# Substitutions in a minibinder against an archaeal ArsR family regulator

The target is an ArsR family transcriptional regulator from Archaea, possibly a single domain of the protein.

Target sequence: MSRKHRKTYREIRQLILDAFDSGERTVNDIAQTTGLTWRTVNLHLIYLLGTQKIEPVFISSYVKIYRKKTEPAKTISGGRR

Starting binder sequence: SEEDEIIEEIAEEFYESLTEMAEAFGMSTLELARALKEMYEMMGDADVEEVIAELERANPAMGRVFRAVVERFRALRARQ

All structures and outcomes described here are computed predictions, and none has been tested by experiment.

## M42P

Checked in silico, M42P looks like a downgrade from the starting design, which stays the parent. M42, in the binder's second helix, lies against target Y9, L43 and H44, whereas proline makes no lasting contact. Binder M21 gains contacts, but M27 and M39 leave target I46, and binder D47 leaves target Y9. Proline is short and cannot donate a backbone hydrogen bond, so it probably both vacates the site and disturbs the helix.

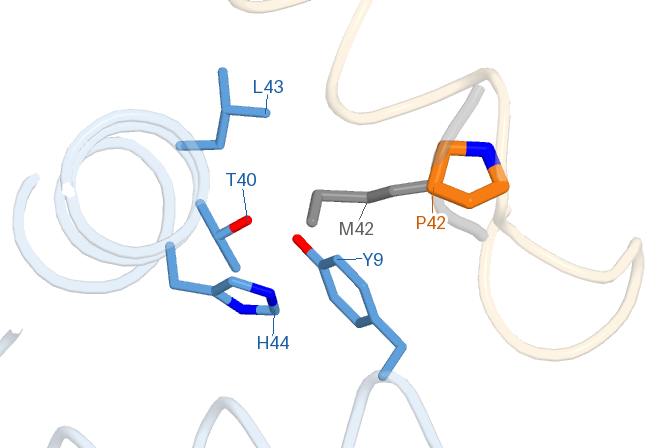
Binder substitution M42P beside target Y9, T40, L43 and H44, with the old side chain in gray, the new one in orange and target residues in blue. These views use one predicted model apiece and draw its polar contacts as dashes; some don't hold up in repeat predictions, and the text doesn't count them.

## V51I

In the V51I variant, the binder's predicted hold on the target is weaker, and the parent is kept. Valine and isoleucine at this third-helix position both touch target Y9 and Y47. The changes occur elsewhere: binder L55 picks up target Y47, and binder M39 loses target I46. The added carbon finds no new partner and may push neighboring side chains out of place.

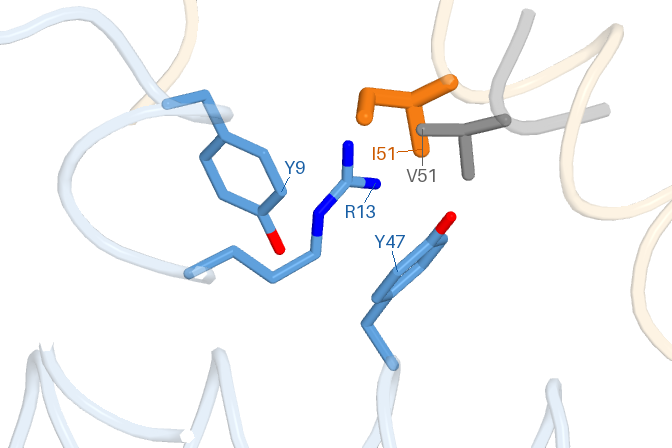
Binder substitution V51I with target Y9, R13 and Y47.

## E54R

Following E54R, the target is predicted to be bound better than by the parent, and this variant becomes the new parent. In the binder's third helix, E54 forms a salt bridge with target R13 and a hydrogen bond with target Y47. Arginine instead lies along Y47 and brings a like charge close to R13, while the backbone hydrogen bond between binder G26 and target K64 disappears. Packing against the tyrosine may be worth more than the salt bridge, but the contacts do not fully explain the gain.

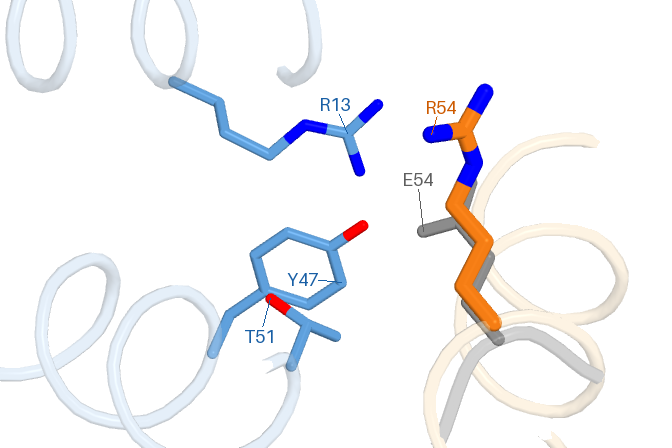
Binder substitution E54R with target R13, Y47 and T51.

## E38Y

Variant E38Y behaves in the model as a severely compromised binder and is dropped. E38, in the binder's second helix, pairs with target R39 and also rests against target L43. Tyrosine keeps the L43 contact but cannot form the salt bridge. Further away, binder E50 loses its packing with target R10, and binder R54 with target Y47. The likely lesson is that nonpolar contact does not replace an acid opposite R39.

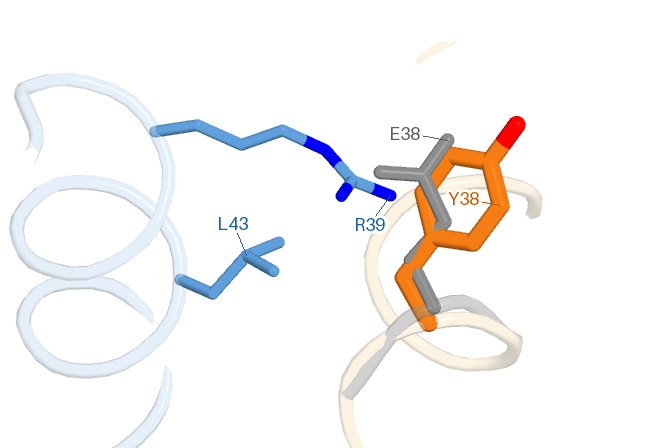
Binder substitution E38Y with target R39 and L43.

## L32I

With L32I in place, predicted binding falls sharply, so leucine stays. From the binder's second helix, L32 sits against target I46, which isoleucine only grazes. Binder M42 also loses target H44. The two side chains are isomers, but isoleucine branches next to the backbone, and that shape apparently puts too little of its bulk where I46 can meet it.

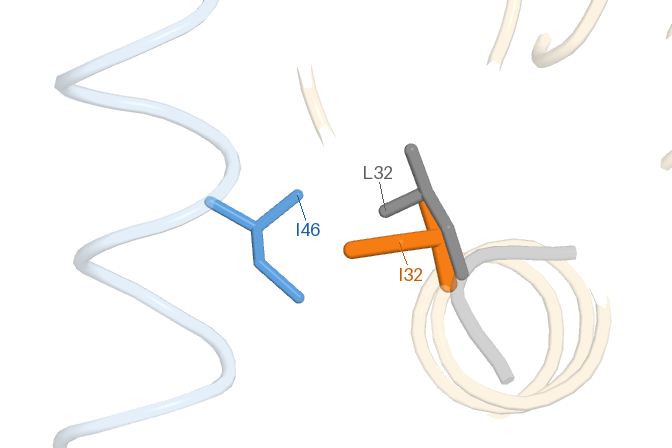
Binder substitution L32I with target I46.

## A58L

Against the target, the A58L form is predicted to perform worse than the parent and is set aside. Either residue at this third-helix position touches target T51 and makes a backbone hydrogen bond with target Q52. Binder R54 trades its packing against target Y47 for a hydrogen bond to it. Leucine's extra bulk brings no new partner, which suggests that alanine already suits this close approach.

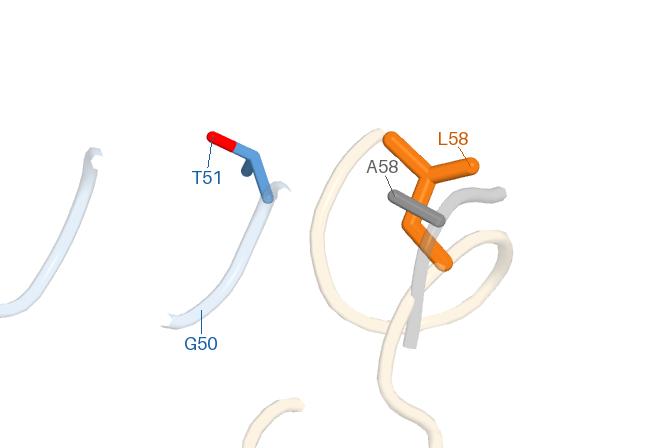
Binder substitution A58L with target G50 and T51.

## M39H

In silico, M39H looks like a step down, and the parent is unchanged. In the parent, this second-helix methionine contacts target I46. Histidine turns to target Y9, touching it and hydrogen bonding to it, and also bonds to the backbone of target L43. The I46 contact goes, as does the one between binder M42 and target Y9. The new polar bonds probably fail to repay the lost nonpolar packing and the cost of taking histidine out of water.

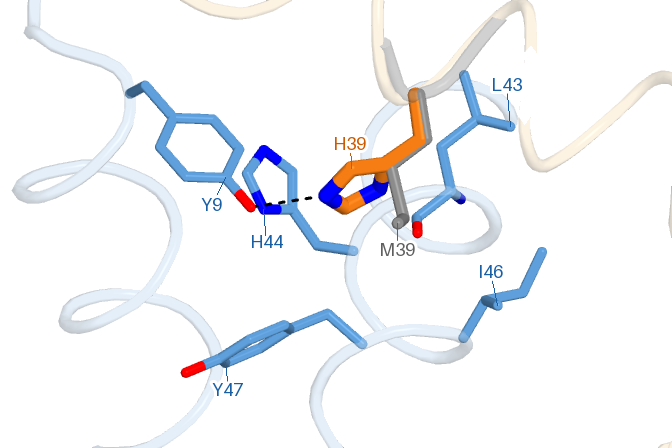
Binder substitution M39H with target Y9, L43, H44, I46 and Y47.

## L55V

In the L55V variant, the modelled hold on the target is far weaker, and the substitution is discarded. L55, in the binder's third helix, covers target G50 and T51. The valine variant cannot be placed on the target with confidence, so its contacts are unknown and any explanation is tentative. Glycine leaves a hollow in a helix surface, and leucine may reach into it where the shorter valine cannot.

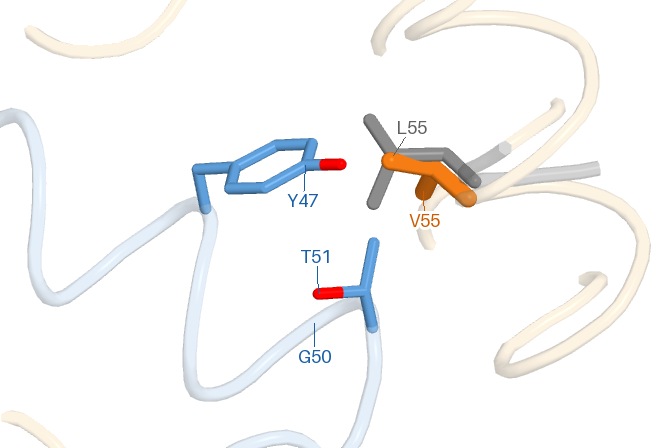
Binder substitution L55V with target Y47, G50 and T51.

## A35S

Following A35S, the target is expected to be bound better than by the parent, and the substitution joins E54R in a new parent. A35, in the binder's second helix, only brushes target L43 and I46. Serine makes a hydrogen bond with target R39, and no other contact changes. A hydroxyl appears to suit this spot because it offers the arginine a partner while adding very little volume.

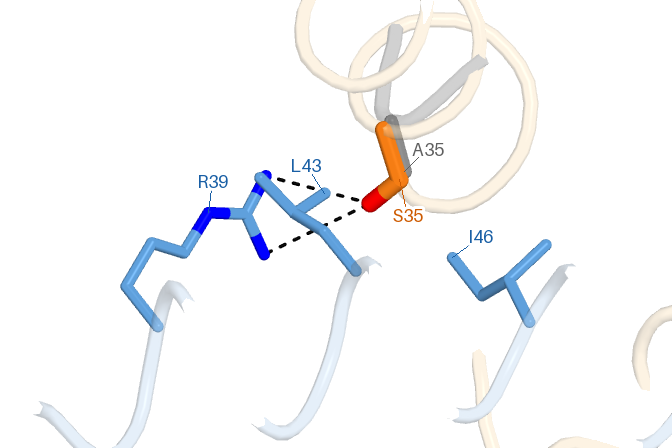
Binder substitution A35S with target R39, L43 and I46.

## A58S

Variant A58S is modelled as a compromised binder, and alanine is retained. Serine preserves the contact with target T51 and the backbone bond to target Q52, and adds a hydrogen bond to the backbone of target G50. Meanwhile, binder S35 loses its bond to target R39. With leucine also predicted to bind less well here, a side chain that is both small and nonpolar seems the best fit.

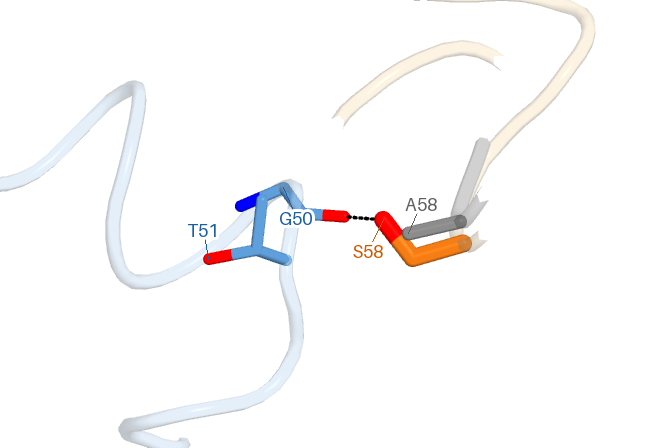
Binder substitution A58S with target G50 and T51.

## M42F

With M42F in place, computed binding drops steeply, and the parent stands. Phenylalanine keeps methionine's contacts with target Y9, L43 and H44 and extends to target I12 and T40. However, the hydrogen bond from binder S35 to target R39 is lost. Touching more of the target need not mean fitting it better, and a rigid ring may shift the second helix where methionine can bend to fit.

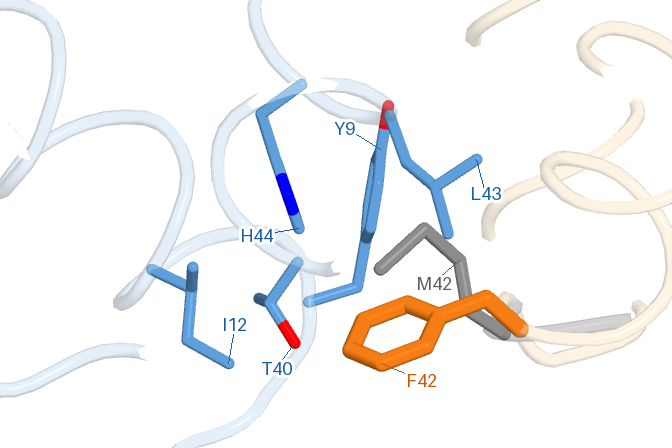
Binder substitution M42F with target Y9, I12, T40, L43 and H44.

## V51I with E54R and A35S

Against the target, the V51I form of the current parent is predicted to perform far worse, so valine stays. As before, isoleucine keeps target Y9 and Y47, binder L55 gains target Y47, and binder M39 loses target I46. This time the bond between binder S35 and target R39 also breaks. The same rearrangement in two backgrounds supports the inference that this position has little spare room.

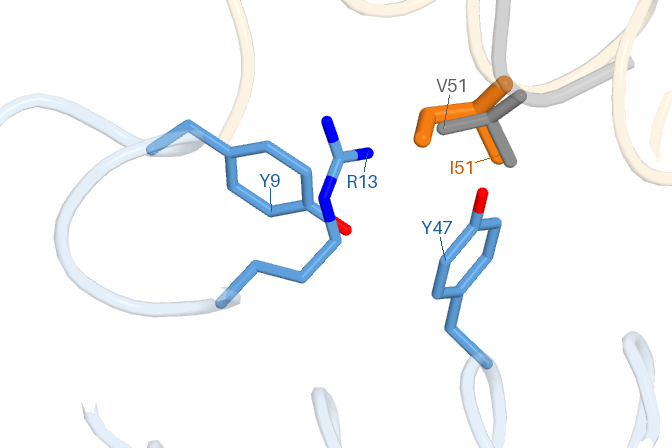
Binder substitution V51I with target Y9, R13 and Y47.

## M42W

Checked computationally, M42W looks like a major downgrade and is not carried forward. Like phenylalanine, tryptophan adds target I12 and T40 to methionine's partners, Y9, L43 and H44. Binder S35 again loses target R39, and binder E50 loses a salt bridge with target R13. Both aromatic side chains thus come with polar losses elsewhere, consistent with a site too tight for a large ring.

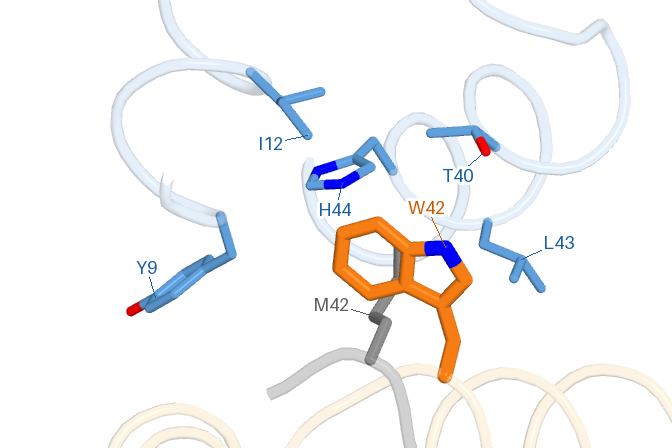
Binder substitution M42W with target Y9, I12, T40, L43 and H44.

## S35D

In the S35D variant, the binder's predicted grip is much weaker, and serine is kept. An acid might seem a natural partner for target R39, but aspartate forms no salt bridge and loses serine's hydrogen bond. It lies against target L43 and I46 instead, while binder M21 gains a contact with I46. An unpaired charge against these nonpolar side chains is probably costly, a problem that neither alanine nor serine poses.

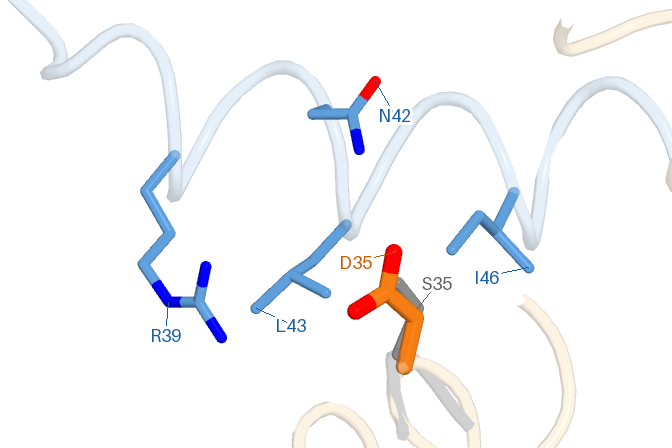
Binder substitution S35D with target R39, N42, L43 and I46.

## F25L

Following F25L, the model has the target bound better than by the parent, and the new parent carries E54R, A35S and F25L. In the binder's first helix, F25 contacts target I46 and L49, while leucine contacts target L45 and L49. Across the interface, binder R54 gains a hydrogen bond with target Y47 and binder N59 meets target G50, although binder L55 leaves target T51. Removing the ring may let the binder settle more comfortably on the target.

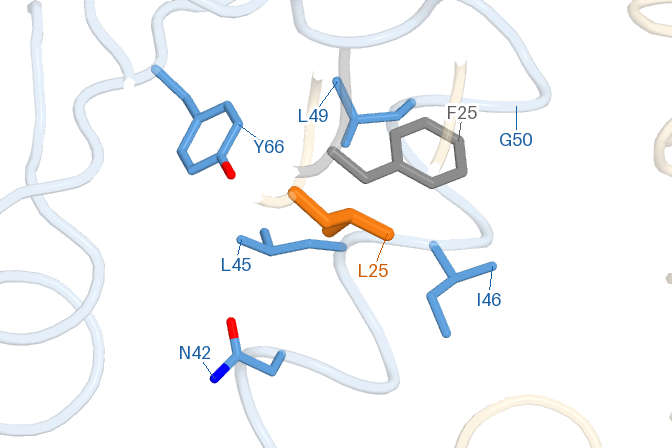
Binder substitution F25L with target N42, L45, I46, L49, G50 and Y66.

## L25V

Variant L25V behaves as a binder about equivalent to the parent in the prediction, so leucine remains. Valine gives up leucine's firm contacts with target L45 and L49 and only skims target I46, L49, K64 and Y66. Binder M39 gains target L43. Since so little is lost overall, the benefit of F25L may owe more to shedding the bulky ring than to leucine's own packing.

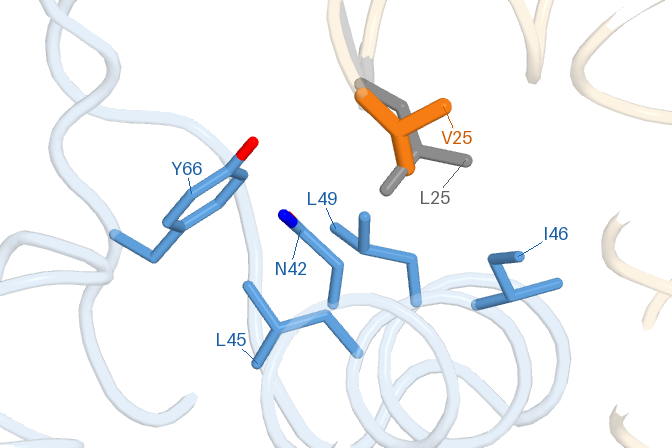
Binder substitution L25V with target N42, L45, I46, L49 and Y66.

## M42E

With M42E in place, predicted binding falls, and methionine is retained. Glutamate abandons target Y9, L43 and H44 to form a salt bridge with target R39, which loses its bond to binder S35. The arginine already has a partner in binder E38, so another acid probably adds too little to make up for the vacated site. Of the residues tried here, methionine alone combines length, flexibility and nonpolar character.

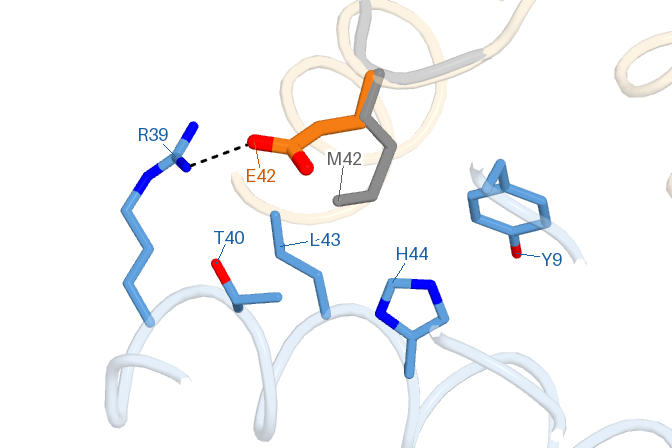
Binder substitution M42E with target Y9, R39, T40, L43 and H44.

## R54Q

Against the target, the R54Q form is predicted to perform on a par with the parent, which is kept. Glutamine still lies against target Y47 but lacks arginine's hydrogen bond to it. The like charge beside target R13 is gone, and so is the salt bridge between binder E50 and target R10. These changes may offset one another. A positive charge seems unnecessary here, and what arginine and glutamine share is their packing against the tyrosine.

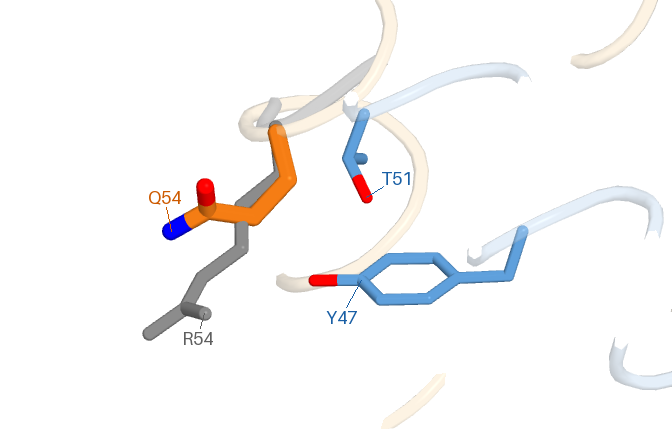
Binder substitution R54Q with target Y47 and T51.

## The final design

The best design carries F25L, A35S and E54R. It is predicted to bind far better than the starting design, with a confidently modelled interface.

Final binder sequence: SEEDEIIEEIAEEFYESLTEMAEALGMSTLELARSLKEMYEMMGDADVEEVIARLERANPAMGRVFRAVVERFRALRARQ

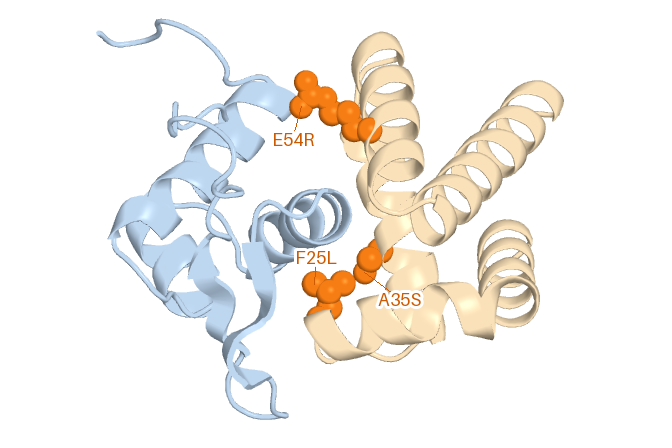
The whole final complex, with the target in pale blue, the binder in pale orange and the side chains that differ from the start as orange spheres.

## What this target wants from a binder

The predictions favor closely fitted nonpolar side chains over the target's helical surface from L43 to T51 and the neighboring Y9. On the binder, that means L32 and M39 against target I46, M42 against target Y9, L43 and H44, V51 against target Y9 and Y47, L55 over target G50, and a small A58 beside target T51. Binder position 25, near target L49, does better with leucine than phenylalanine, and valine serves about as well as leucine.

Polar partners are favored at the target's arginines. Target R39 is met by binder E38 and the small, neutral S35, joined in the final model by E31. Binder E50 pairs with target R10 and R13, though it was never substituted itself. At binder position 54, the predictions favor arginine or glutamine lying against target Y47 over the starting glutamate.

The changes to avoid in the binder are large rings, proline or an acid at 42, histidine at 39, aspartate at 35 and tyrosine in place of the acid at 38. Even conservative swaps at 32, 51 and 55 are predicted to weaken binding, as are leucine and serine at 58. An added hydrogen bond, salt bridge or contact is not enough by itself, and the predictions favor keeping the fitted nonpolar core and its flanking polar bonds intact together.